# Side-chain choices in a minibinder for a mycobacterial polyketide cyclase family protein

The target is a Mycobacteriales protein of the polyketide cyclase / dehydrase and lipid transport family. Its binding site spans helix, strand and loop, and combines hydrophobic side chains with several arginines and a lysine.

Target sequence: MARVDVSVSSELEPETAWKLASDLDRFGEWMTIFAGWRGPVPDTIGEGTRVASCVKVKGFRNVIHWTVTRYDEPKSIELQGRGRGGIRLTVAMTVTDDHPGSVFHLTADIDGGVLSGPIGGLVARVLRSDVHKSVHNLAALQPSGPSAPGG

Starting binder, 70 residues: SEAETRFWFYLLVVALRDIERELKELQEAEEPDEKEIAEEKETIRRAKEAMVRAFADAPYGEEMQAIVNQ

In silico complex, binder last:
Amino acid sequence: MARVDVSVSSELEPETAWKLASDLDRFGEWMTIFAGWRGPVPDTIGEGTRVASCVKVKGFRNVIHWTVTRYDEPKSIELQGRGRGGIRLTVAMTVTDDHPGSVFHLTADIDGGVLSGPIGGLVARVLRSDVHKSVHNLAALQPSGPSAPGG
Amino acid sequence: SEAETRFWFYLLVVALRDIERELKELQEAEEPDEKEIAEEKETIRRAKEAMVRAFADAPYGEEMQAIVNQ
């Protein structure tokens, strides 16, 4: 099993930070491994919501089918995903108050396939770099974004 | 399935190259840490053995063996 655990401080107030982290339309602006949604994306998120995404790690693509397993707005979200190769993922994002700003906490647990011993450690090192960069990008993201409203 | 094996094959190859590049950087540092270098070499060695074993009877097995032995 591979595990990634990243925390990054942000100047954003916790509620604003949460809105950015949970805005599915803006995932491509900060998540380095995100390569698009597969199929419809719901307007609202809640426990039981299902979405599929394409992820791209080091140029290699996999489609992950996600289910939101916990949705504690505006604090935390947990998703479980299934991908090719028997991959199972548990991803959790938590936003905590760190006055005057906030902290993004992301954990990802990856299991299945050949992930044992030395291979698990290798995968975790690769994923940690991408995840850390992604959360750092998120912490620096502007709330209004670069795209025009409505379009 | 082959799509599953292809995903893991390519991801692991890139991961191995990344770690080998990090080892080279440790070796070429201004003040090389011999203990850290030795630990990293052992990590790479064990990972290579596991990768060859995991792919021994699978698609890309010959490719994995070749890459590990570079």

Binder helix 1 supplies most of the starting interface, running from target R84 and G85, past F60, to L122 and R125. Helix 2 adds contacts with target V114, P118, I119 and R125. Each trial mutates the parent, meaning the best design so far, and is compared with it. All structures and binding changes here are computed, and none is confirmed by measurement.

## Trial 1: F7L+E22I

The F7L+E22I form of the binder is predicted to grip the target less tightly. In the parent's helix 1, F7 rests against target R61, N62 and I87, while E22 forms a salt bridge with target R125. The variant cannot be placed reliably on the target. Losing the ring, the charge or both could be responsible, and the pair is dropped.

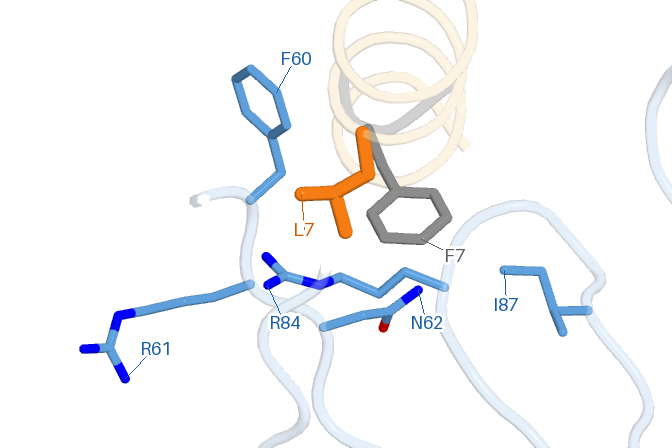
F7L near target R61, N62 and I87, with the variant laid onto the parent's pose; the old side chain is gray, the new one orange and the target's residues blue. The close-ups each come from a single predicted structure, whose polar contacts are dashed; the description keeps to bonds found in a majority of the models.

## Trial 2: E22D

Once E22D is made, the binder is expected to grip about as tightly as the parent does. Aspartate is one methylene shorter than glutamate but still pairs with target R125, plausibly because the flexible arginine can adjust. A tie leaves the parent in place.

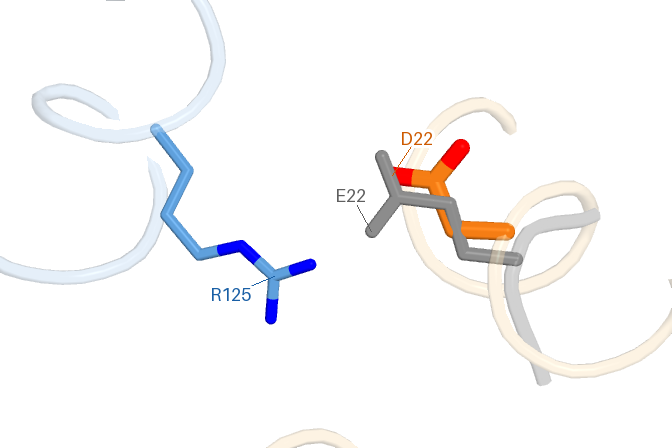
E22D beside target R125.

## Trial 3: A50F

With A50F, the modelled association with the target seems to deteriorate. Binder A50, in helix 2, sits against target I119, and the phenylalanine variant has no dependable pose. A site that suits a methyl group may lack room for a ring, so alanine stays.

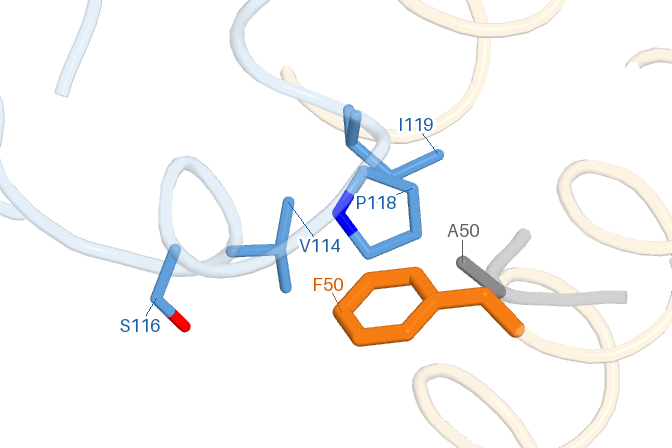
A50F with target V114, S116, P118 and I119.

## Trial 4: R46Q

For the R46Q variant, the interface is predicted to bind no differently. Glutamine leans on target P118 from helix 2 as arginine does, suggesting that this contact needs no positive charge. Elsewhere, binder E4 loses its packing against target R84 without evident cost. The parent is unchanged.

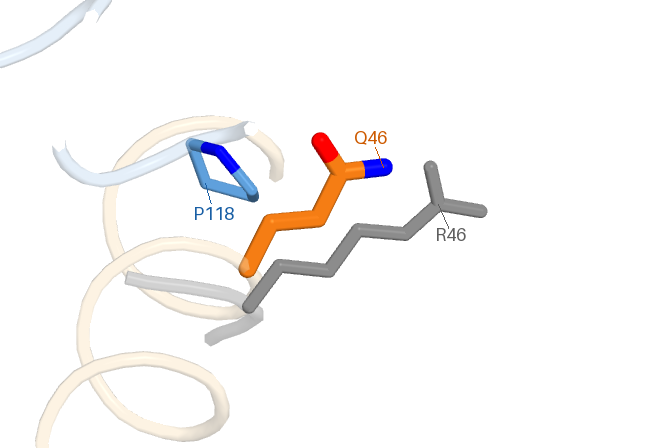
R46Q beside target P118.

## Trial 5: L12R

If L12R is made, the binder is expected to bind worse. Binder L12 makes a hydrophobic contact from helix 1 to target I119. The variant's placement is uncertain, but arginine would probably have to shed water among nonpolar groups that cannot compensate for its charge. Leucine is retained.

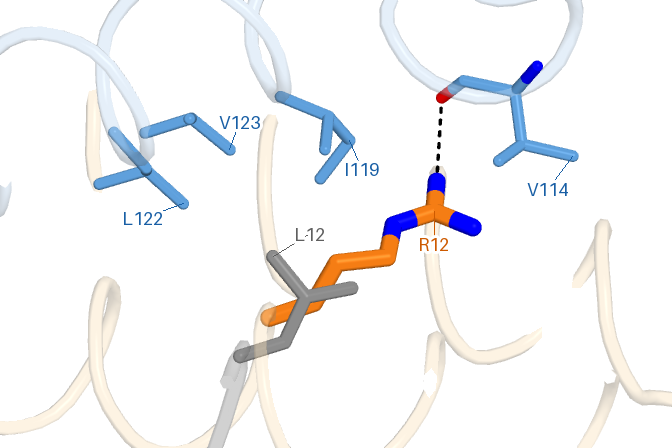
L12R with target V114, I119, L122 and V123.

## Trial 6: Y10L+L12R

Predicted binding after Y10L+L12R moves downward relative to the parent. Binder Y10 and L12 originally touch target F60 and I119, respectively, and no trustworthy arrangement emerges for their replacements. L12R is unfavorable alone and could explain the result, so this discarded pair says little about Y10L.

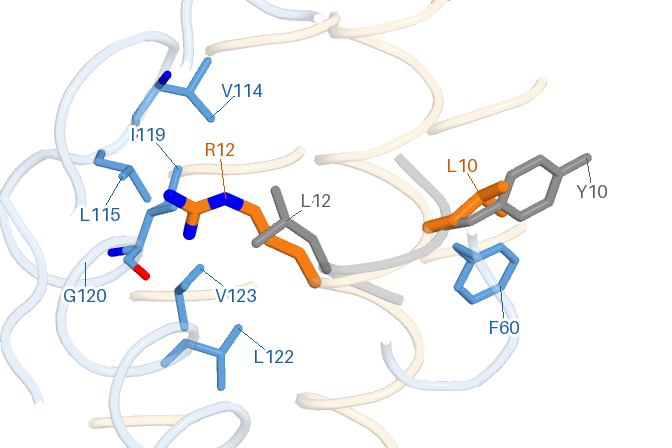
Y10L+L12R laid onto the parent's pose, near target F60, V114, I119 and L122.

## Trial 7: Y10L

The Y10L form is computed to grip the target just as tightly as the parent. Leucine preserves the helix 1 contact with target F60, so neither tyrosine's ring nor its hydroxyl appears necessary. This also points to L12R as the liability in trial 6. The parent keeps Y10.

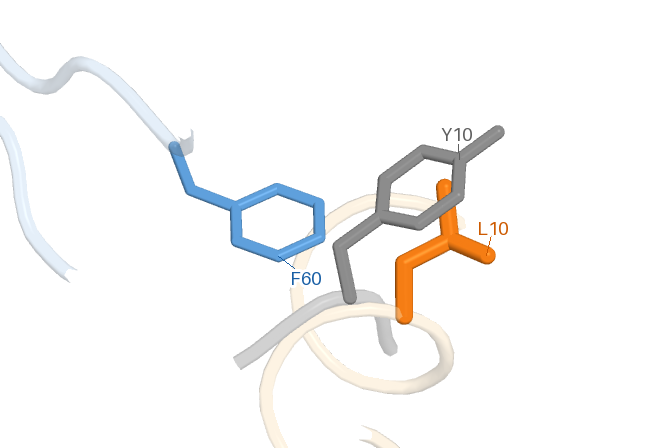
Y10L beside target F60.

## Trial 8: Y10H

Once Y10H is made, the predicted grip stays about the same. The smaller, polar histidine ring also lies against target F60, while binder E4 again loses contact with target R84. Position 10 seems to accept varied chemistry, but with no gain the mutation is set aside.

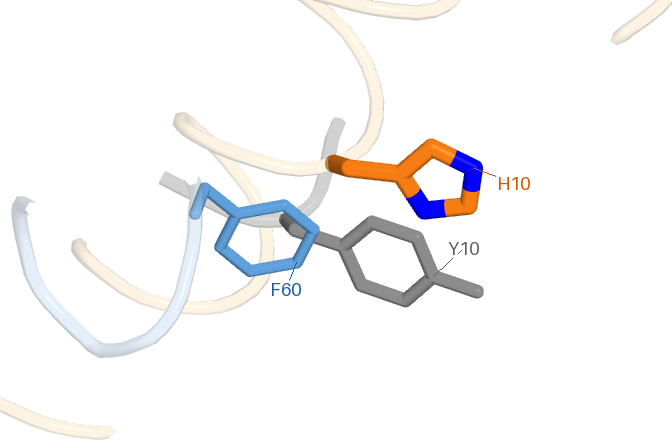
Y10H beside target F60.

## Trial 9: F7V

With F7V, the computed association appears to weaken. The parent's phenylalanine spans target strand residues R61, N62 and I87. The variant yields no reliable complex, though a short, branched valine seems unlikely to cover the same surface. F7 stays.

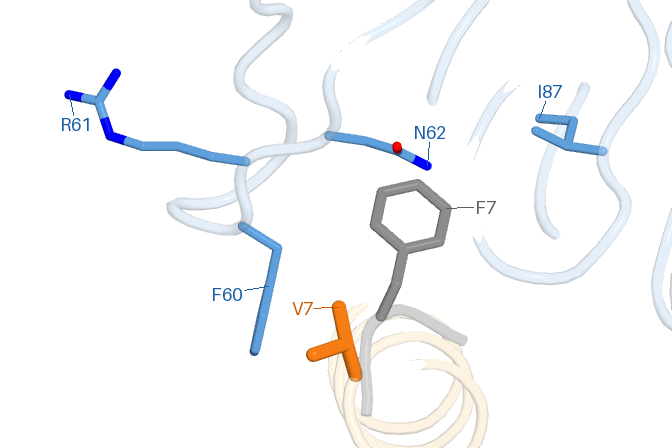
F7V with target F60, R61, N62 and I87.

## Trial 10: W8R

For the W8R variant, the interface is predicted to bind worse. Binder W8, in helix 1, nestles against target I87, V114 and L115. Where arginine would settle is unclear, but a flexible, charged chain is probably a poor substitute for a broad ring on this nonpolar patch. Tryptophan is kept.

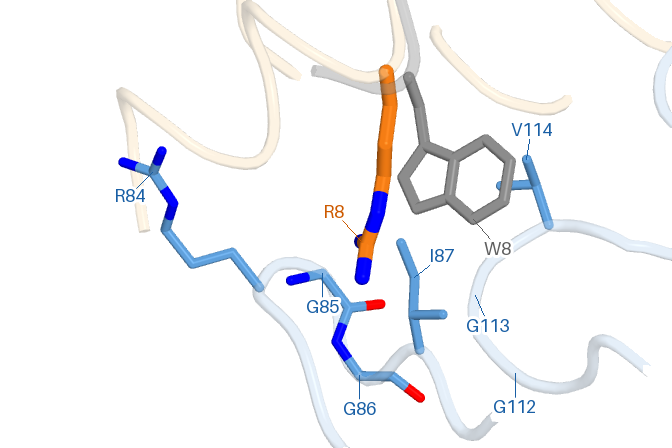
W8R laid onto the parent's pose, near target R84, I87 and V114.

## Trial 11: F7I+Y10L

If F7I+Y10L is made, the binder is expected to bind less well. Without a credible pose, the fate of the parent's contacts with target F60, R61, N62 and I87 is unknown. Because Y10L alone is neutral, F7I is the likelier cause, and hydrophobicity by itself seems insufficient at binder position 7. Neither mutation is kept.

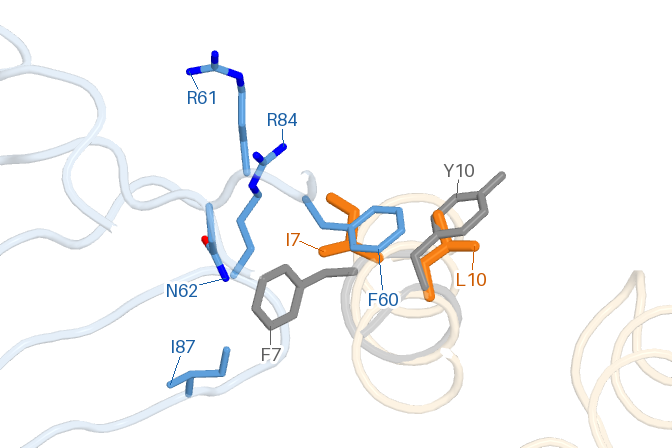
F7I+Y10L laid onto the parent's pose, near target F60, R61, N62 and I87.

## Trial 12: A3Q

Modelled binding after A3Q moves neither up nor down. Near the start of helix 1, neither alanine nor glutamine touches the target consistently, which fits the lack of effect. The starting design remains the parent.

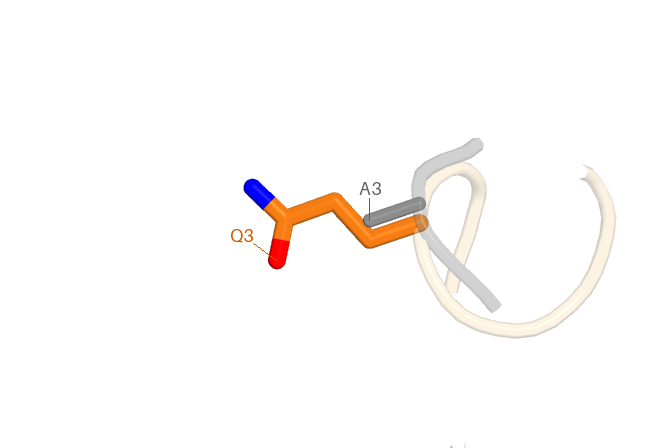
A3Q with the parent laid onto the new pose and no target residue close enough to draw.

## Trial 13: E4D

The E4D form is predicted to grip the target far more tightly. Binder E4 only rests against target R84 and G85. Aspartate keeps that packing and adds a salt bridge to R84 and a hydrogen bond to the G85 backbone.

Its helix 1 neighbors now engage target R84 too: A3 through a backbone hydrogen bond, F7 through packing, and W8 through a hydrogen bond to the arginine's backbone. Since the charge is unchanged, the likely explanation is geometry, with the shorter acid letting this end of the helix seat more closely. E4D is carried into the new parent.

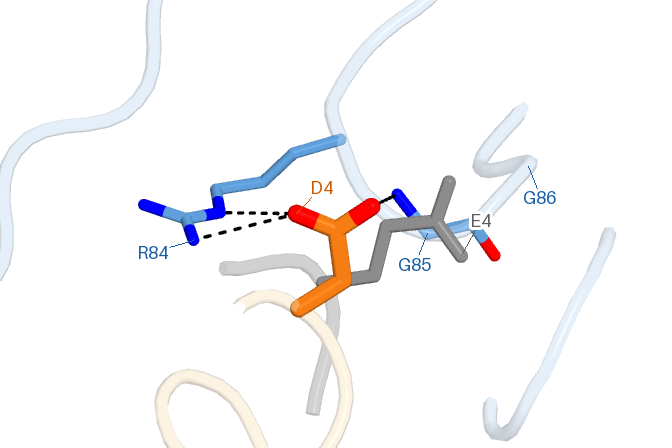
E4D with target R84, G85 and G86.

## Trial 14: V14W

Once V14W is made, the binder is expected to grip more loosely than the parent does. Midway along helix 1, V14 touches target K58 and F60. Tryptophan keeps K58 but trades F60 for target V126, and binder D18 loses both its packing and its salt bridge with K58. The bulky ring may be displacing a useful charge pair. Valine is retained.

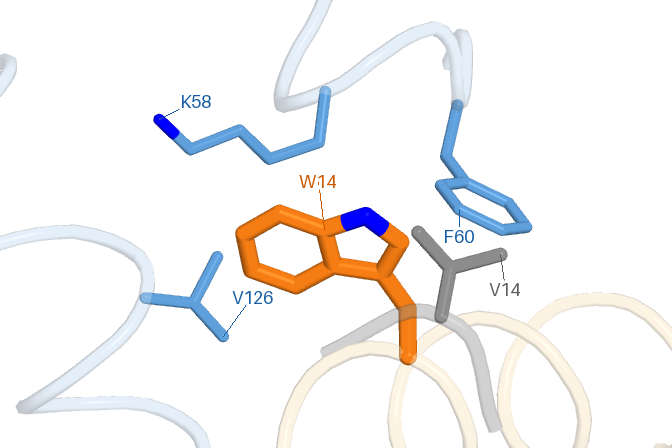
V14W with target K58, F60 and V126.

## Trial 15: E40A

With E40A, the modelled association seems to improve greatly. Binder E40, in helix 2, forms a salt bridge with target R125, which alanine hardly reaches. Binder E36 takes over that bridge, and binder T43 comes to rest on target L122. Removing one acid may let the arginine pair with a better-placed one while the helix packs more closely. A salt bridge is therefore best judged against its alternatives. E40A joins E4D in the parent.

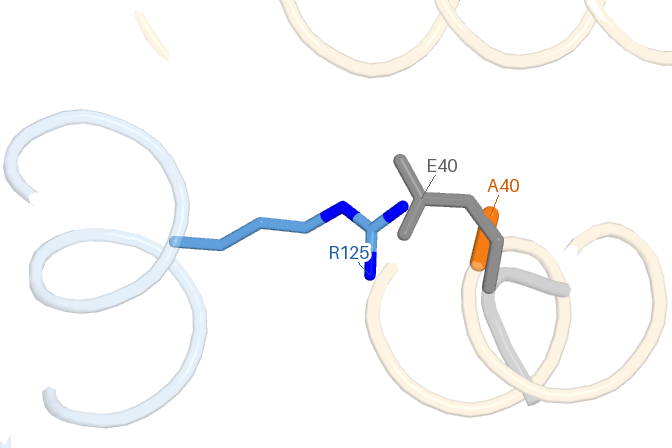
E40A beside target R125.

## Trial 16: A3N

For the A3N variant, the interface is predicted to bind far worse. In this parent, binder A3 makes a backbone hydrogen bond with target R84, whereas asparagine merely grazes that residue. Packing shifts along helix 1: binder L12, D18 and I19 lose contacts with target V114, K58 and V126, respectively, while binder W8 gains packing against target R84, and L12 against target L122.

Asparagine favors helices less than alanine or glutamine does, and may unsettle this end. The neutral A3Q was tested before the hydrogen bond existed, so either residue type or context could explain the contrast. A3 stays.

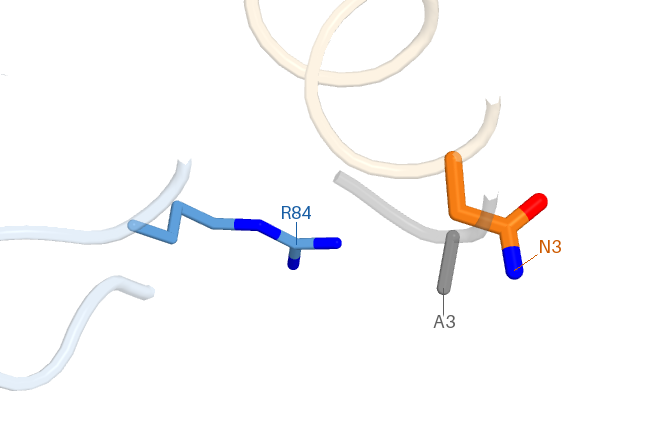
A3N beside target R84.

## Trial 17: L11F+I19V

If L11F+I19V is made, the binder is expected to bind better. Both positions lie in helix 1. The parent's L11 touches target F60, while phenylalanine reaches target V57 and V123 as well. At binder position 19, valine keeps isoleucine's contacts with target L122 and R125 but gives up V126. A ring bridging the target's strand and helix is a plausible source of the gain, although neither mutation is tested alone. Both enter the parent.

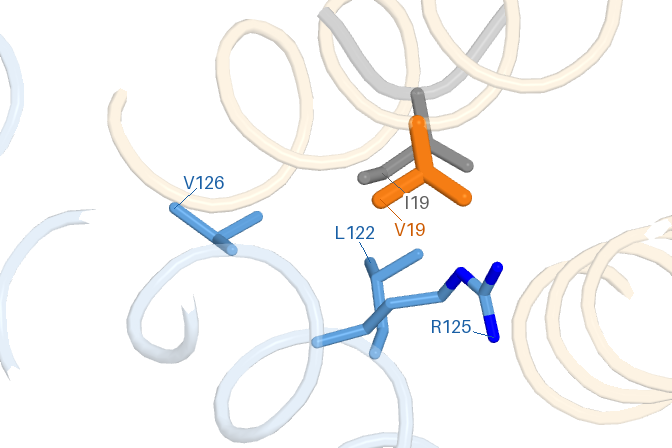
I19V with target L122, R125 and V126.

## Trial 18: A15P

Predicted binding after A15P moves sharply downward. Proline keeps alanine's contact with target L122 and, like binder F11, gains one with target V126. However, binder L12, V14 and L16 lose their respective contacts with target V114, F60 and L122. Proline lacks the amide hydrogen needed for helical hydrogen bonding, so it probably distorts the middle of helix 1. The mutation is dropped.

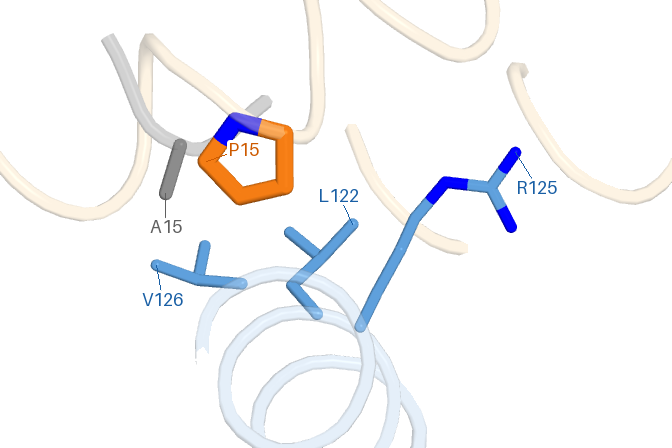
A15P with target L122, R125 and V126.

## Trial 19: D18T+E39W

The D18T+E39W form is computed to grip about as tightly as the parent. In helix 1, threonine gives up aspartate's salt bridge with target K58 but still touches that lysine and adds target V126. In helix 2, E39 only brushes target R125, whereas tryptophan lies against target R128. The new packing may offset the lost bridge, or both changes may matter little. The parent stands.

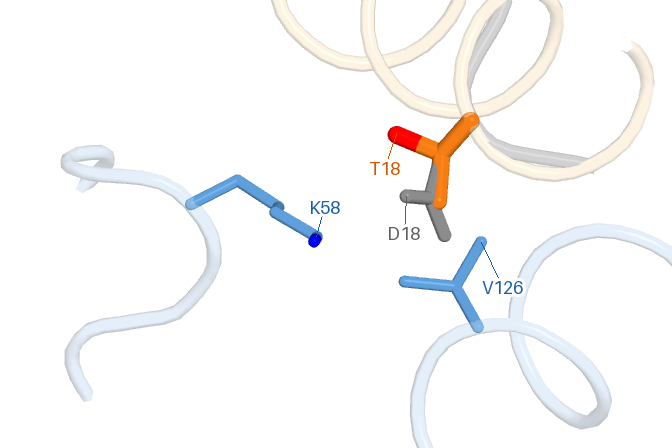
D18T with target K58 and V126.

## The final design: E4D+L11F+I19V+E40A

The best design is the trial 17 variant, which has a confidently modelled interface and is predicted to bind far better than the start.

Final sequence: SEADTRFWFYFLVVALRDVERELKELQEAEEPDEKEIAEAKETIRRAKEAMVRAFADAPYGEEMQAIVNQ

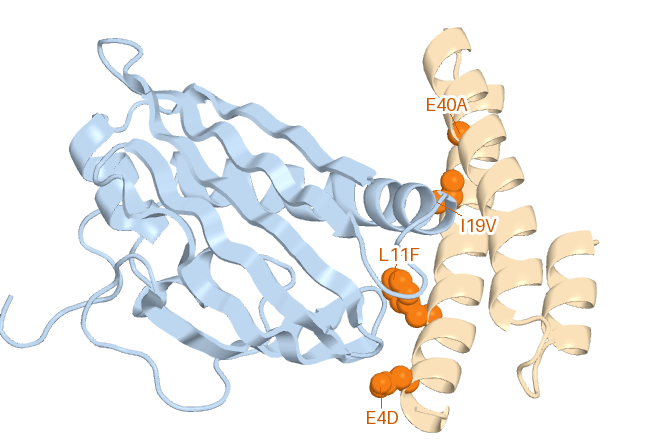
The whole final complex, with the target pale blue, the binder pale orange and the side chains that differ from the start as orange spheres.

## What this target wants from a binder

The predictions favor a hydrophobic face on helix 1 with acidic partners for the target's charges at either end. At one end, they favor a binder with alanine at position 3 and aspartate at 4, beside target R84 and G85. Along the face, they favor binder F7 against the strands, W8 on target I87, V114 and L115, and L12 on target I119. Binder F11 and V19 are favored as a pair.

At the other end, binder E22 and E36 pair with target R125 and R128, and alanine is preferred to another glutamate at binder position 40. Binder positions 10 and 46 tolerate the substitutions tried, and either acid serves at 22.

The predictions disfavor smaller aliphatic residues at binder position 7, arginine at 8 or 12, large rings at 14 or 50, asparagine at 3 and proline at 15. Overall, they reward side chains that fit their own site while leaving their neighbors free to engage the target.